# A minibinder against ribonuclease HII

The starting design was a 65-residue minibinder that laid two helices and a short strand against ribonuclease HII from a Candidatus Bathyarchaeota archaeon.

Target sequence: MGDLRSIAGLDDAGRGPVIGPMVVAGIKLREDRMGILKEMGVRDSKELSARSRERVAEDLRRHVDEYYVVKMPPEVIDRYVEMSARPGGLNFLEAKAMARVISRLKPDVAYVDASDVDCDRFCDWIKINLEPLKVELIGEHHADKKYPIVSGASILAKVVRDREVDKLRRVYGDFGSGYVTDPRTVNFLRNYYLKHGSFPPIARRSWKTLKHIMDEVEQGSP

Starting binder sequence: MKPRTEWPKPPDESDPVYFEIASRFAASKDPEEKEALIKEFAAAKKAFAKLGLGDDDQVKPDPDD

Modelled complex:
């Protein structure tokens, strides 16, 4: 056991939507167990049906050595986006969440899908949040397409995020996907604001869409 | 609706401080300066912890339904 390395892969889901949490997931396997990912059919999560993603996520949870998931609600996201005039607050939050997952899993090597345009900055933000924990960190763009361990984390993150959004729909009604490109999402937010004078706590107030809706409604009211 | 198992603490005034130090760390090309910024980051965490603020965060499980 002491001579074998543990490998983790990490990815996020739900970074772009105006509704719901952002999710970071990590999975860990001993290096000699990595072959189970091929057996599960872990591959580009975007090529799998929703049902297949659910099945693969369940298999991952049962058979990987360890997994961990962090959910960041809109309130937390908004705070990080708005905490400084400096851009990159959302990317810093994501890096902090990835460090938190890595700190729980304590792998020898961690592969991360770098959502930030600047991979080196993203990795440095993870590194400083990890200190003093020593982990070999490998951050790459599109790591979920290159490394099966990251592909698996991507599937898990997406399944967890989609389940959280399903729960929200059961409470708030069918607001669609939670993306600003979905008319059901935009109409839900507009109607909610007209009725209540505020946005629901499941919406990200720091997104431009909400500010735009507020401006439109306030221009039409005394 | 049941509470989410999420970020263990609400955001507070320590978060902008960590962001500023981390941003200087990532922007630096001087290894000596980077090492000093790691120490500055750790010192900030310790100082805020004495005030009951910031990231005495423990990594928490987030089980799926």
């Amino acid at each position: 056991m002491g001579d074998l390395r543990s490998i983790a892969g990490l990815d996020d889901a739900g970074r772009g939507p105006v509704i719901g949490p952002m999710v970071v997931a990590g999975i860990k396997l001993r290096e000699d167990r990595m072959g189970i990912l091929k057996e599960m059919g872990v591959r580009d999560s975007k090529e799998l049906s929703a049902r297949s993603r659910e099945r693969v996520a369940e298999d991952l949870r049962r058979h990987v050595d360890e997994y961990y998931v962090v959910k960041m609600p809109p309130e937390v996201i908004d705070r990080y986006v708005e905490m400084s005039a400096r851009p990159g607050g959302l990317n810093f939050l994501e890096a902090k969440a990835m460090a938190r997952v890595i700190s729980r899993l304590k792998p020898d090597v961690a592969y991360v899908d770098a959502s930030d345009v600047d991979c080196d900055r993203f990795c440095d933000w993870i590194k400083i949040n990890l200190e003093p924990l020593k982990v070999e960190l490998i951050g790459e763009h599109h790591a979920d397409k290159k490394y099966p361990i990251v592909s698996g984390a991507s599937i898990l993150a997406k399944v967890v995020r989609d389940r959280e959004v399903d729960k929200l729909r059961r409470v708030y009604g069918d607001f669609g996907s939670g993306y600003v490109t979905d008319p059901r999402t935009v109409n839900f937010l507009r109607n909610y604001y007209l009725k209540h004078g505020s946005f629901p706590p499941i919406a990200r107030r720091s997104w431009k869409t909400l500010k735009h809706i507020m401006d439109e409604v306030e221009q039409g009211s005394p | 609706m049941k509470p989410r198992t999420e970020w263990p603490k609400p955001p507070d005034e320590s978060d902008p401080v960590y962001f500023e130090i981390a941003s200087r760390f990532a922007a630096s090309k001087d290894p000596e300066e980077k090492e000093a910024l790691i120490k500055e980051f750790a010192a900030a965490k310790k100082a805020f912890a004495k005030l009951g603020l910031g990231d005495d965060d423990q990594v928490k499980p987030d089980p799926d339904d």

The binder's strand met the target's at K71, while its first helix lay across target M83, R86, F92 and W125. Its second helix reached target D124, I128 and E131. All structures and outcomes here are computed predictions, untested by experiment.

Each design carried two substitutions and was compared with the baseline, the best design up to that point.

## The first helix and the target's R86 loop

The first design changed E to D at position 20 and E to K at position 32. Binder E20 had formed a salt bridge with target R86, while E32 had no stable contact. Predicted affinity was essentially unchanged, and the baseline stayed. The shorter D20 kept the bridge, suggesting that either acid could serve, and K32 found no partner.

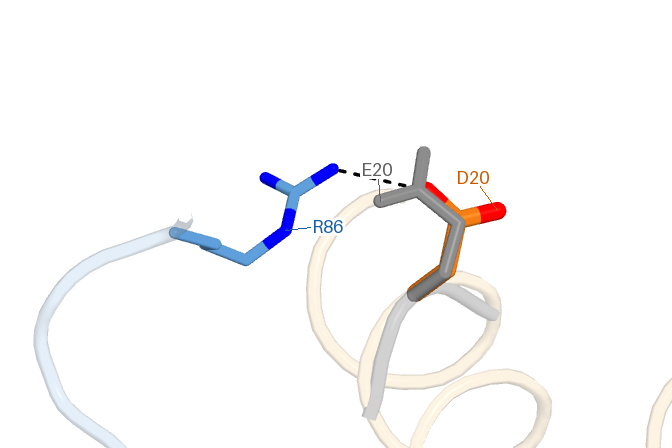
E to D at position 20 beside target R86, with the old side chain gray, the new one orange and target residues blue. These views use one predicted model apiece and draw its polar contacts as dashes; only those that persist from model to model count as bonds in the text.

Next came F to A at position 19 and D to N at position 57. Binder F19 had nestled among target M83, S84, R86, G88, G89, F92 and W125; D57 had no lasting partner. Predicted affinity was much lower, and no reliable pose emerged. A methyl group probably could not fill the space left by the ring.

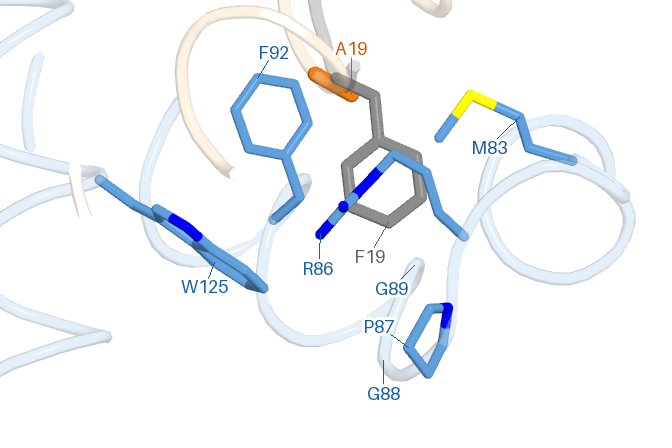
F to A at position 19, with target M83, R86, F92 and W125.

Another design combined F to G at position 19, in the same pocket, with K to R at position 60, which had no regular contact. It too had far lower predicted affinity and could not be placed with confidence. Glycine would leave the pocket empty and might also loosen the helix.

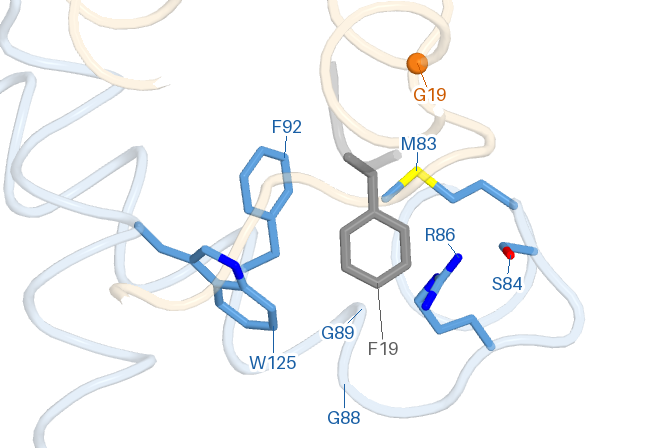
F to G at position 19, overlaid on the earlier pose with target M83, R86, F92 and W125.

## The helical face and the strand beside it

The substitutions F to I at position 25 and K to D at position 60 followed. Binder F25 had rested on target D124 and I128, while K60 was unengaged. Predicted affinity was lower. I25 reached only I128, and although D60 formed a salt bridge with target R104, the binder shifted and its W7 lost several contacts. The loss could have come from either the smaller side chain or the shift.

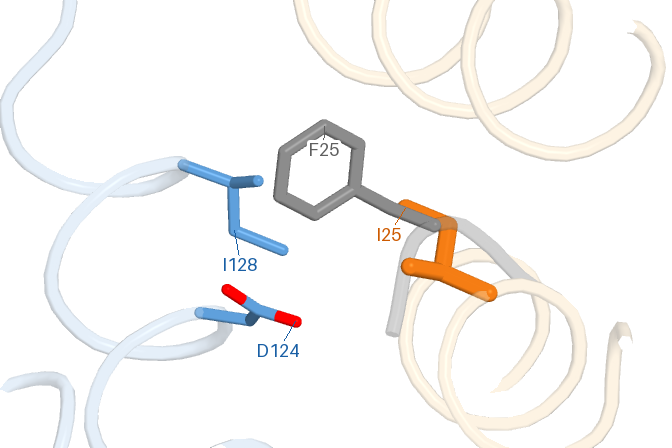
F to I at position 25, with target D124 and I128.

The next design paired W to F at position 7 with V to I at position 59. Binder W7 had covered target V70, M72, V76, L93, K96, A97 and R100 and made a backbone hydrogen bond to K71. Binder V59 had only grazed target Y68, R100 and R104. Predicted affinity held about level, leaving the baseline in place. In a shifted pose, F7 had no stable contact, but I59 took over much of the same hydrophobic patch, which probably compensated.

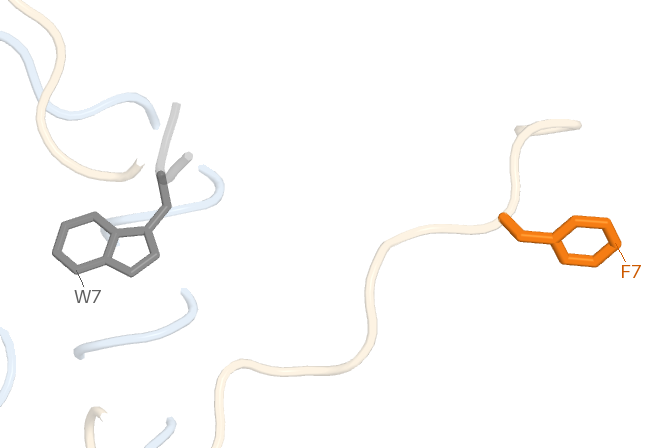
W to F at position 7, with the old binder overlaid on the new pose and no target residue near enough to draw.

In the first helix, E to R at position 20 was tried with A to Y at position 22. Binder E20 had paired with target R86; A22 had sat against target F92, its backbone hydrogen-bonded to W125. Predicted affinity was far lower, with no dependable pose. Arginine could have repelled R86, and tyrosine could have crowded a close-fitting site.

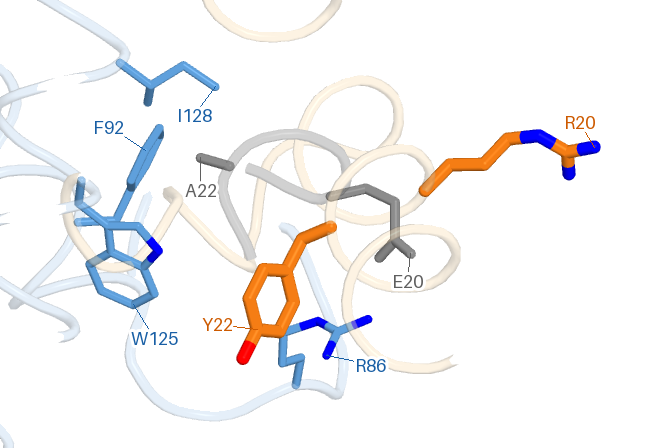
E to R at position 20 and A to Y at position 22, overlaid on the earlier pose with target R86, F92, W125 and I128.

The following design joined T to V at position 5, which had brushed target K71, with F to A at position 19, in the pocket by target F92 and W125. Much lower predicted affinity resulted, again without a trustworthy pose. Shrinking binder F19 had now given this result alongside different partners, making it the likely cause.

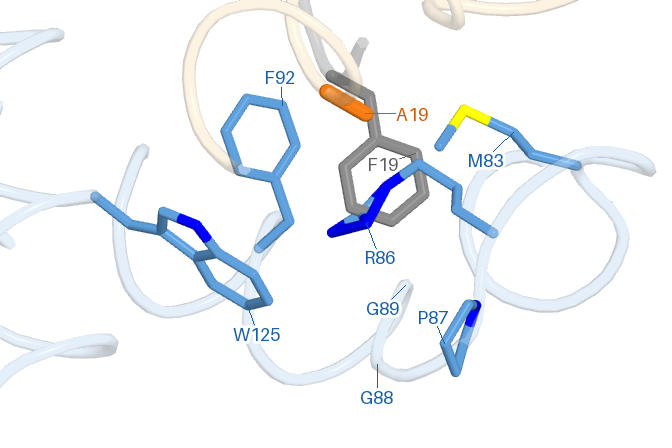
F to A at position 19, with target M83, R86, F92 and W125.

Then E to L at position 20 and A to N at position 22 revisited the residues facing target R86, F92 and W125. Predicted affinity was much lower, and the placement was uncertain. Leucine could form no salt bridge, and asparagine may have been too bulky or polar beside the aromatic rings. Their effects could not be separated.

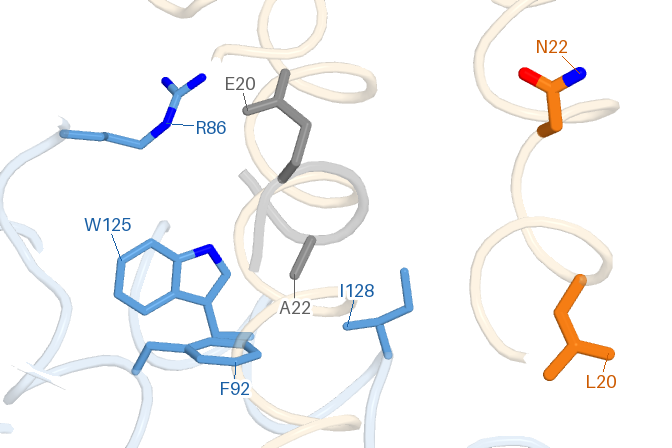
E to L at position 20 and A to N at position 22, overlaid on the earlier pose with target R86, F92, W125 and I128.

## The N-terminal segment and the first helix

One design made E to Q at position 6 and P to A at position 61. Binder E6 had leaned on target K71, and P61 had no persistent contact. Predicted affinity scarcely moved, so the baseline stood. Q6 only skimmed K71, A61 brushed target Y68 and V69, and binder W7 lost its backbone bond. The charge at position 6 apparently mattered little in this pose.

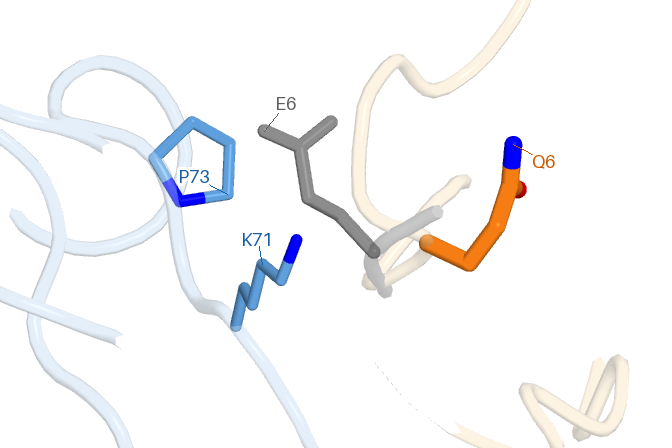
E to Q at position 6, with target K71 and P73.

R to K at position 4 came with S to N at position 23. Binder R4 had no steady partner, and S23 had touched target R86. Predicted affinity was higher, and this design became the baseline. K4 lay against target Y67 and made a backbone hydrogen bond to V69, while N23 reached both R86 and W125.

The pose shifted as well: binder W7 left target V70 and M72, and binder E6 engaged target Y68. More extensive strand pairing and a fuller contact at position 23 may both have helped.

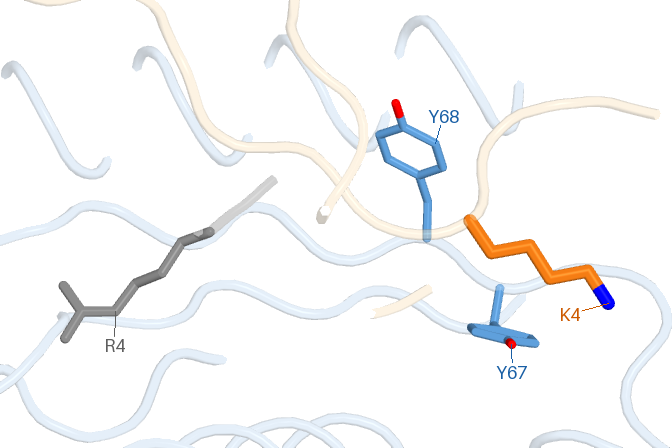
R to K at position 4, with target Y67 and Y68 and the old binder overlaid on the new pose.

On this baseline, F to Y at position 19 was combined with D to E at position 55. Binder F19 still occupied its pocket, and D55 now formed a salt bridge with target K96. The design had lower predicted affinity. Y19 hydrogen-bonded to the backbone of target P87 and G89, but binder A22 stopped packing against W125 and E55 lost the bridge. The new bonds perhaps did not repay those losses or the burial of a hydroxyl.

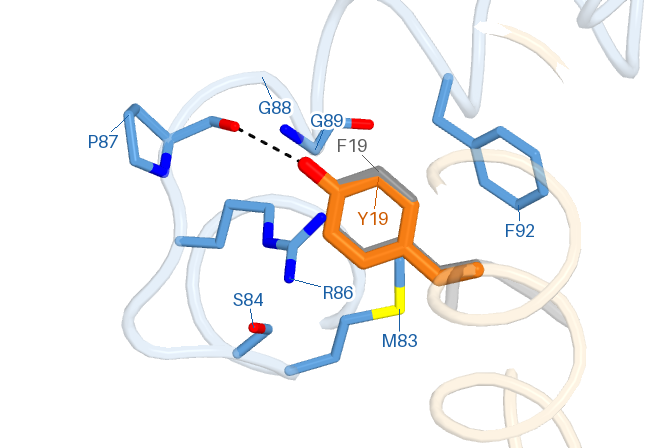
F to Y at position 19, with target M83, P87, G89 and F92.

The next substitutions were P to K at position 3 and P to E at position 16. Binder P3 had lightly touched target Y68, and P16 had packed against M83. Predicted affinity was lower. K3 had no stable contact and E16 stayed on M83, while binder F19 lost touch with R86 and D55 with K96. Proline may have helped to hold the start of the helix in position.

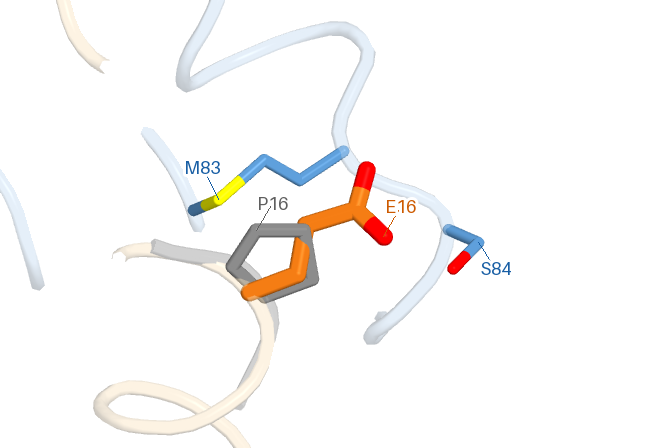
P to E at position 16, with target M83 and S84.

E to Q at position 6 was then paired with D to K at position 15. Binder E6 now made backbone bonds to target V69 and K71, a hydrogen bond to Y68, and salt bridges with R100 and R104. Binder D15 had bonded to target Y80 and paired with K96. Predicted affinity was far lower. The binder shifted, Q6 and K4 lost their contacts, and K15 lay against target M83. Charge reversal near K96 was a plausible cause, but neutralizing E6, tolerated earlier, may also have been costly in this baseline's pose.

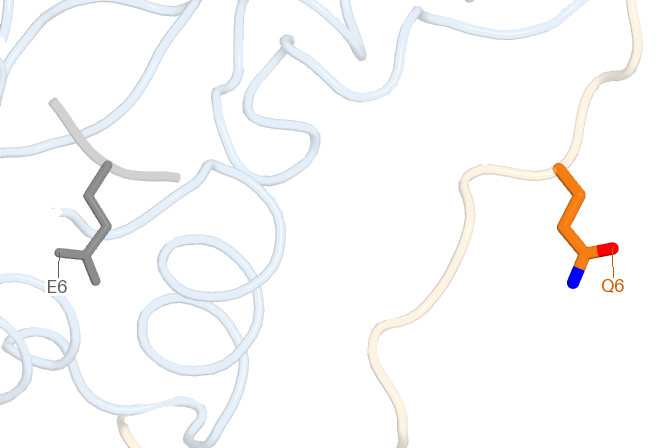
E to Q at position 6, with the old binder overlaid on the new pose and no target residue near enough to draw.

## The contacts around target M72, M83 and I128

Another design carried P to E at position 16 and F to Y at position 25. The old residues had touched target M83 and target D124 and I128, respectively. Its predicted affinity was lower. E16 added target S84 and Y25 kept the same neighbors, so the contacts offered no explanation. Both designs containing E16 had fallen below the baseline, which cast suspicion on that substitution.

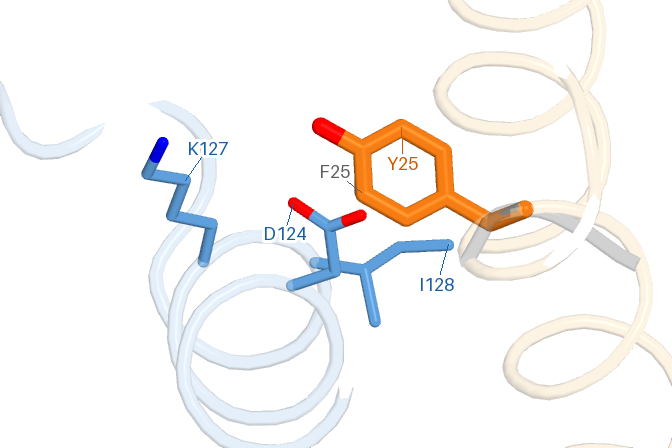
F to Y at position 25, with target D124, K127 and I128.

P to E at position 8 was tested with F to Y at position 25. Binder P8 had rested on target V70 and M72, and F25 on D124 and I128. Predicted affinity was higher, making this the new baseline. E8 made a backbone hydrogen bond to target K71, touched M72 and V76, and formed a salt bridge with K96; Y25 kept its contacts. Proline lacks a backbone NH, so replacing it probably allowed the strand pairing to extend.

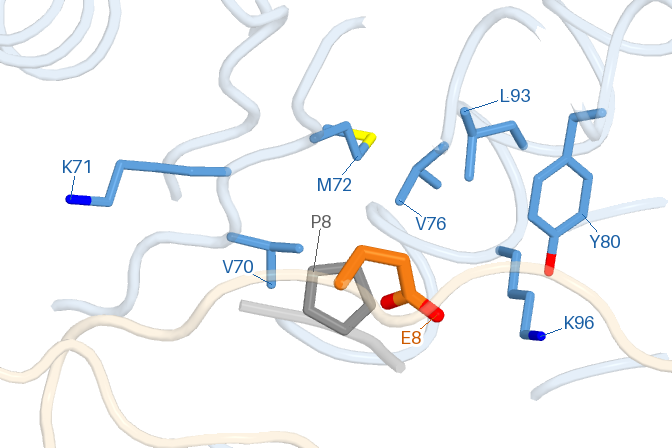
P to E at position 8, with target K71, M72, V76 and K96.

E to A at position 8 was combined with A to L at position 42. Binder E8 had made the contacts just described, while A42 had no stable partner. Predicted affinity was again higher, and both substitutions were kept. A8 gave up target K96 and V76 but retained M72 and the bond to K71, suggesting that the backbone mattered more than the charge. L42 packed against target E131 and may have contributed too.

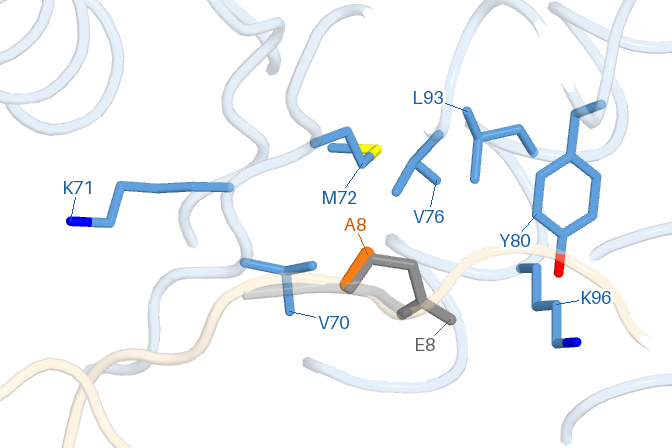
E to A at position 8, with target K71, M72, V76 and K96.

## The interface as a whole

That last design was the best overall. It differed from the start at K4, A8, N23, Y25 and L42, and had a confidently modelled interface and much higher predicted affinity.

Final binder sequence: MKPKTEWAKPPDESDPVYFEIANRYAASKDPEEKEALIKEFLAAKKAFAKLGLGDDDQVKPDPDD

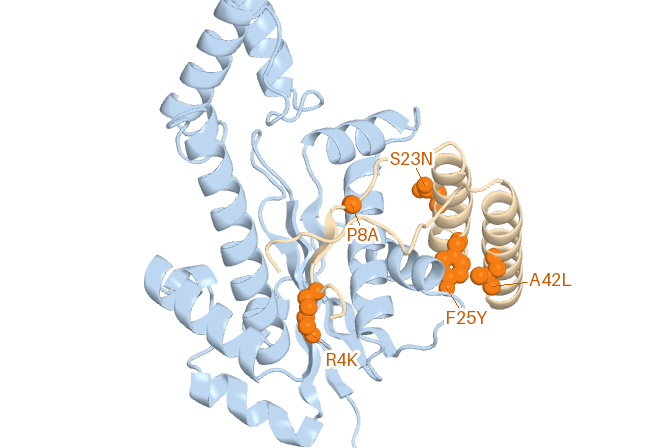
The final complex, with the target pale blue, the binder pale orange and side chains that differed from the start as orange spheres.

The predictions favored phenylalanine at binder position 19, among target M83, R86, F92 and W125, with a small alanine at 22 and an aromatic ring at 25 over I128. They favored backbone pairing with target V69 and K71 through binder positions 4, 6 and 8, and acids at 6, 15 and 20 facing target R100 and R104, K96, and R86, respectively. Asparagine at 23 and leucine at 42 accompanied predicted gains.

Because substitutions came in pairs, individual roles remained inferences. With that caution, the predictions argued against shrinking binder F19 or adding a hydroxyl to it, enlarging A22, replacing P16 with glutamate, and putting positive charge at position 15 or 20.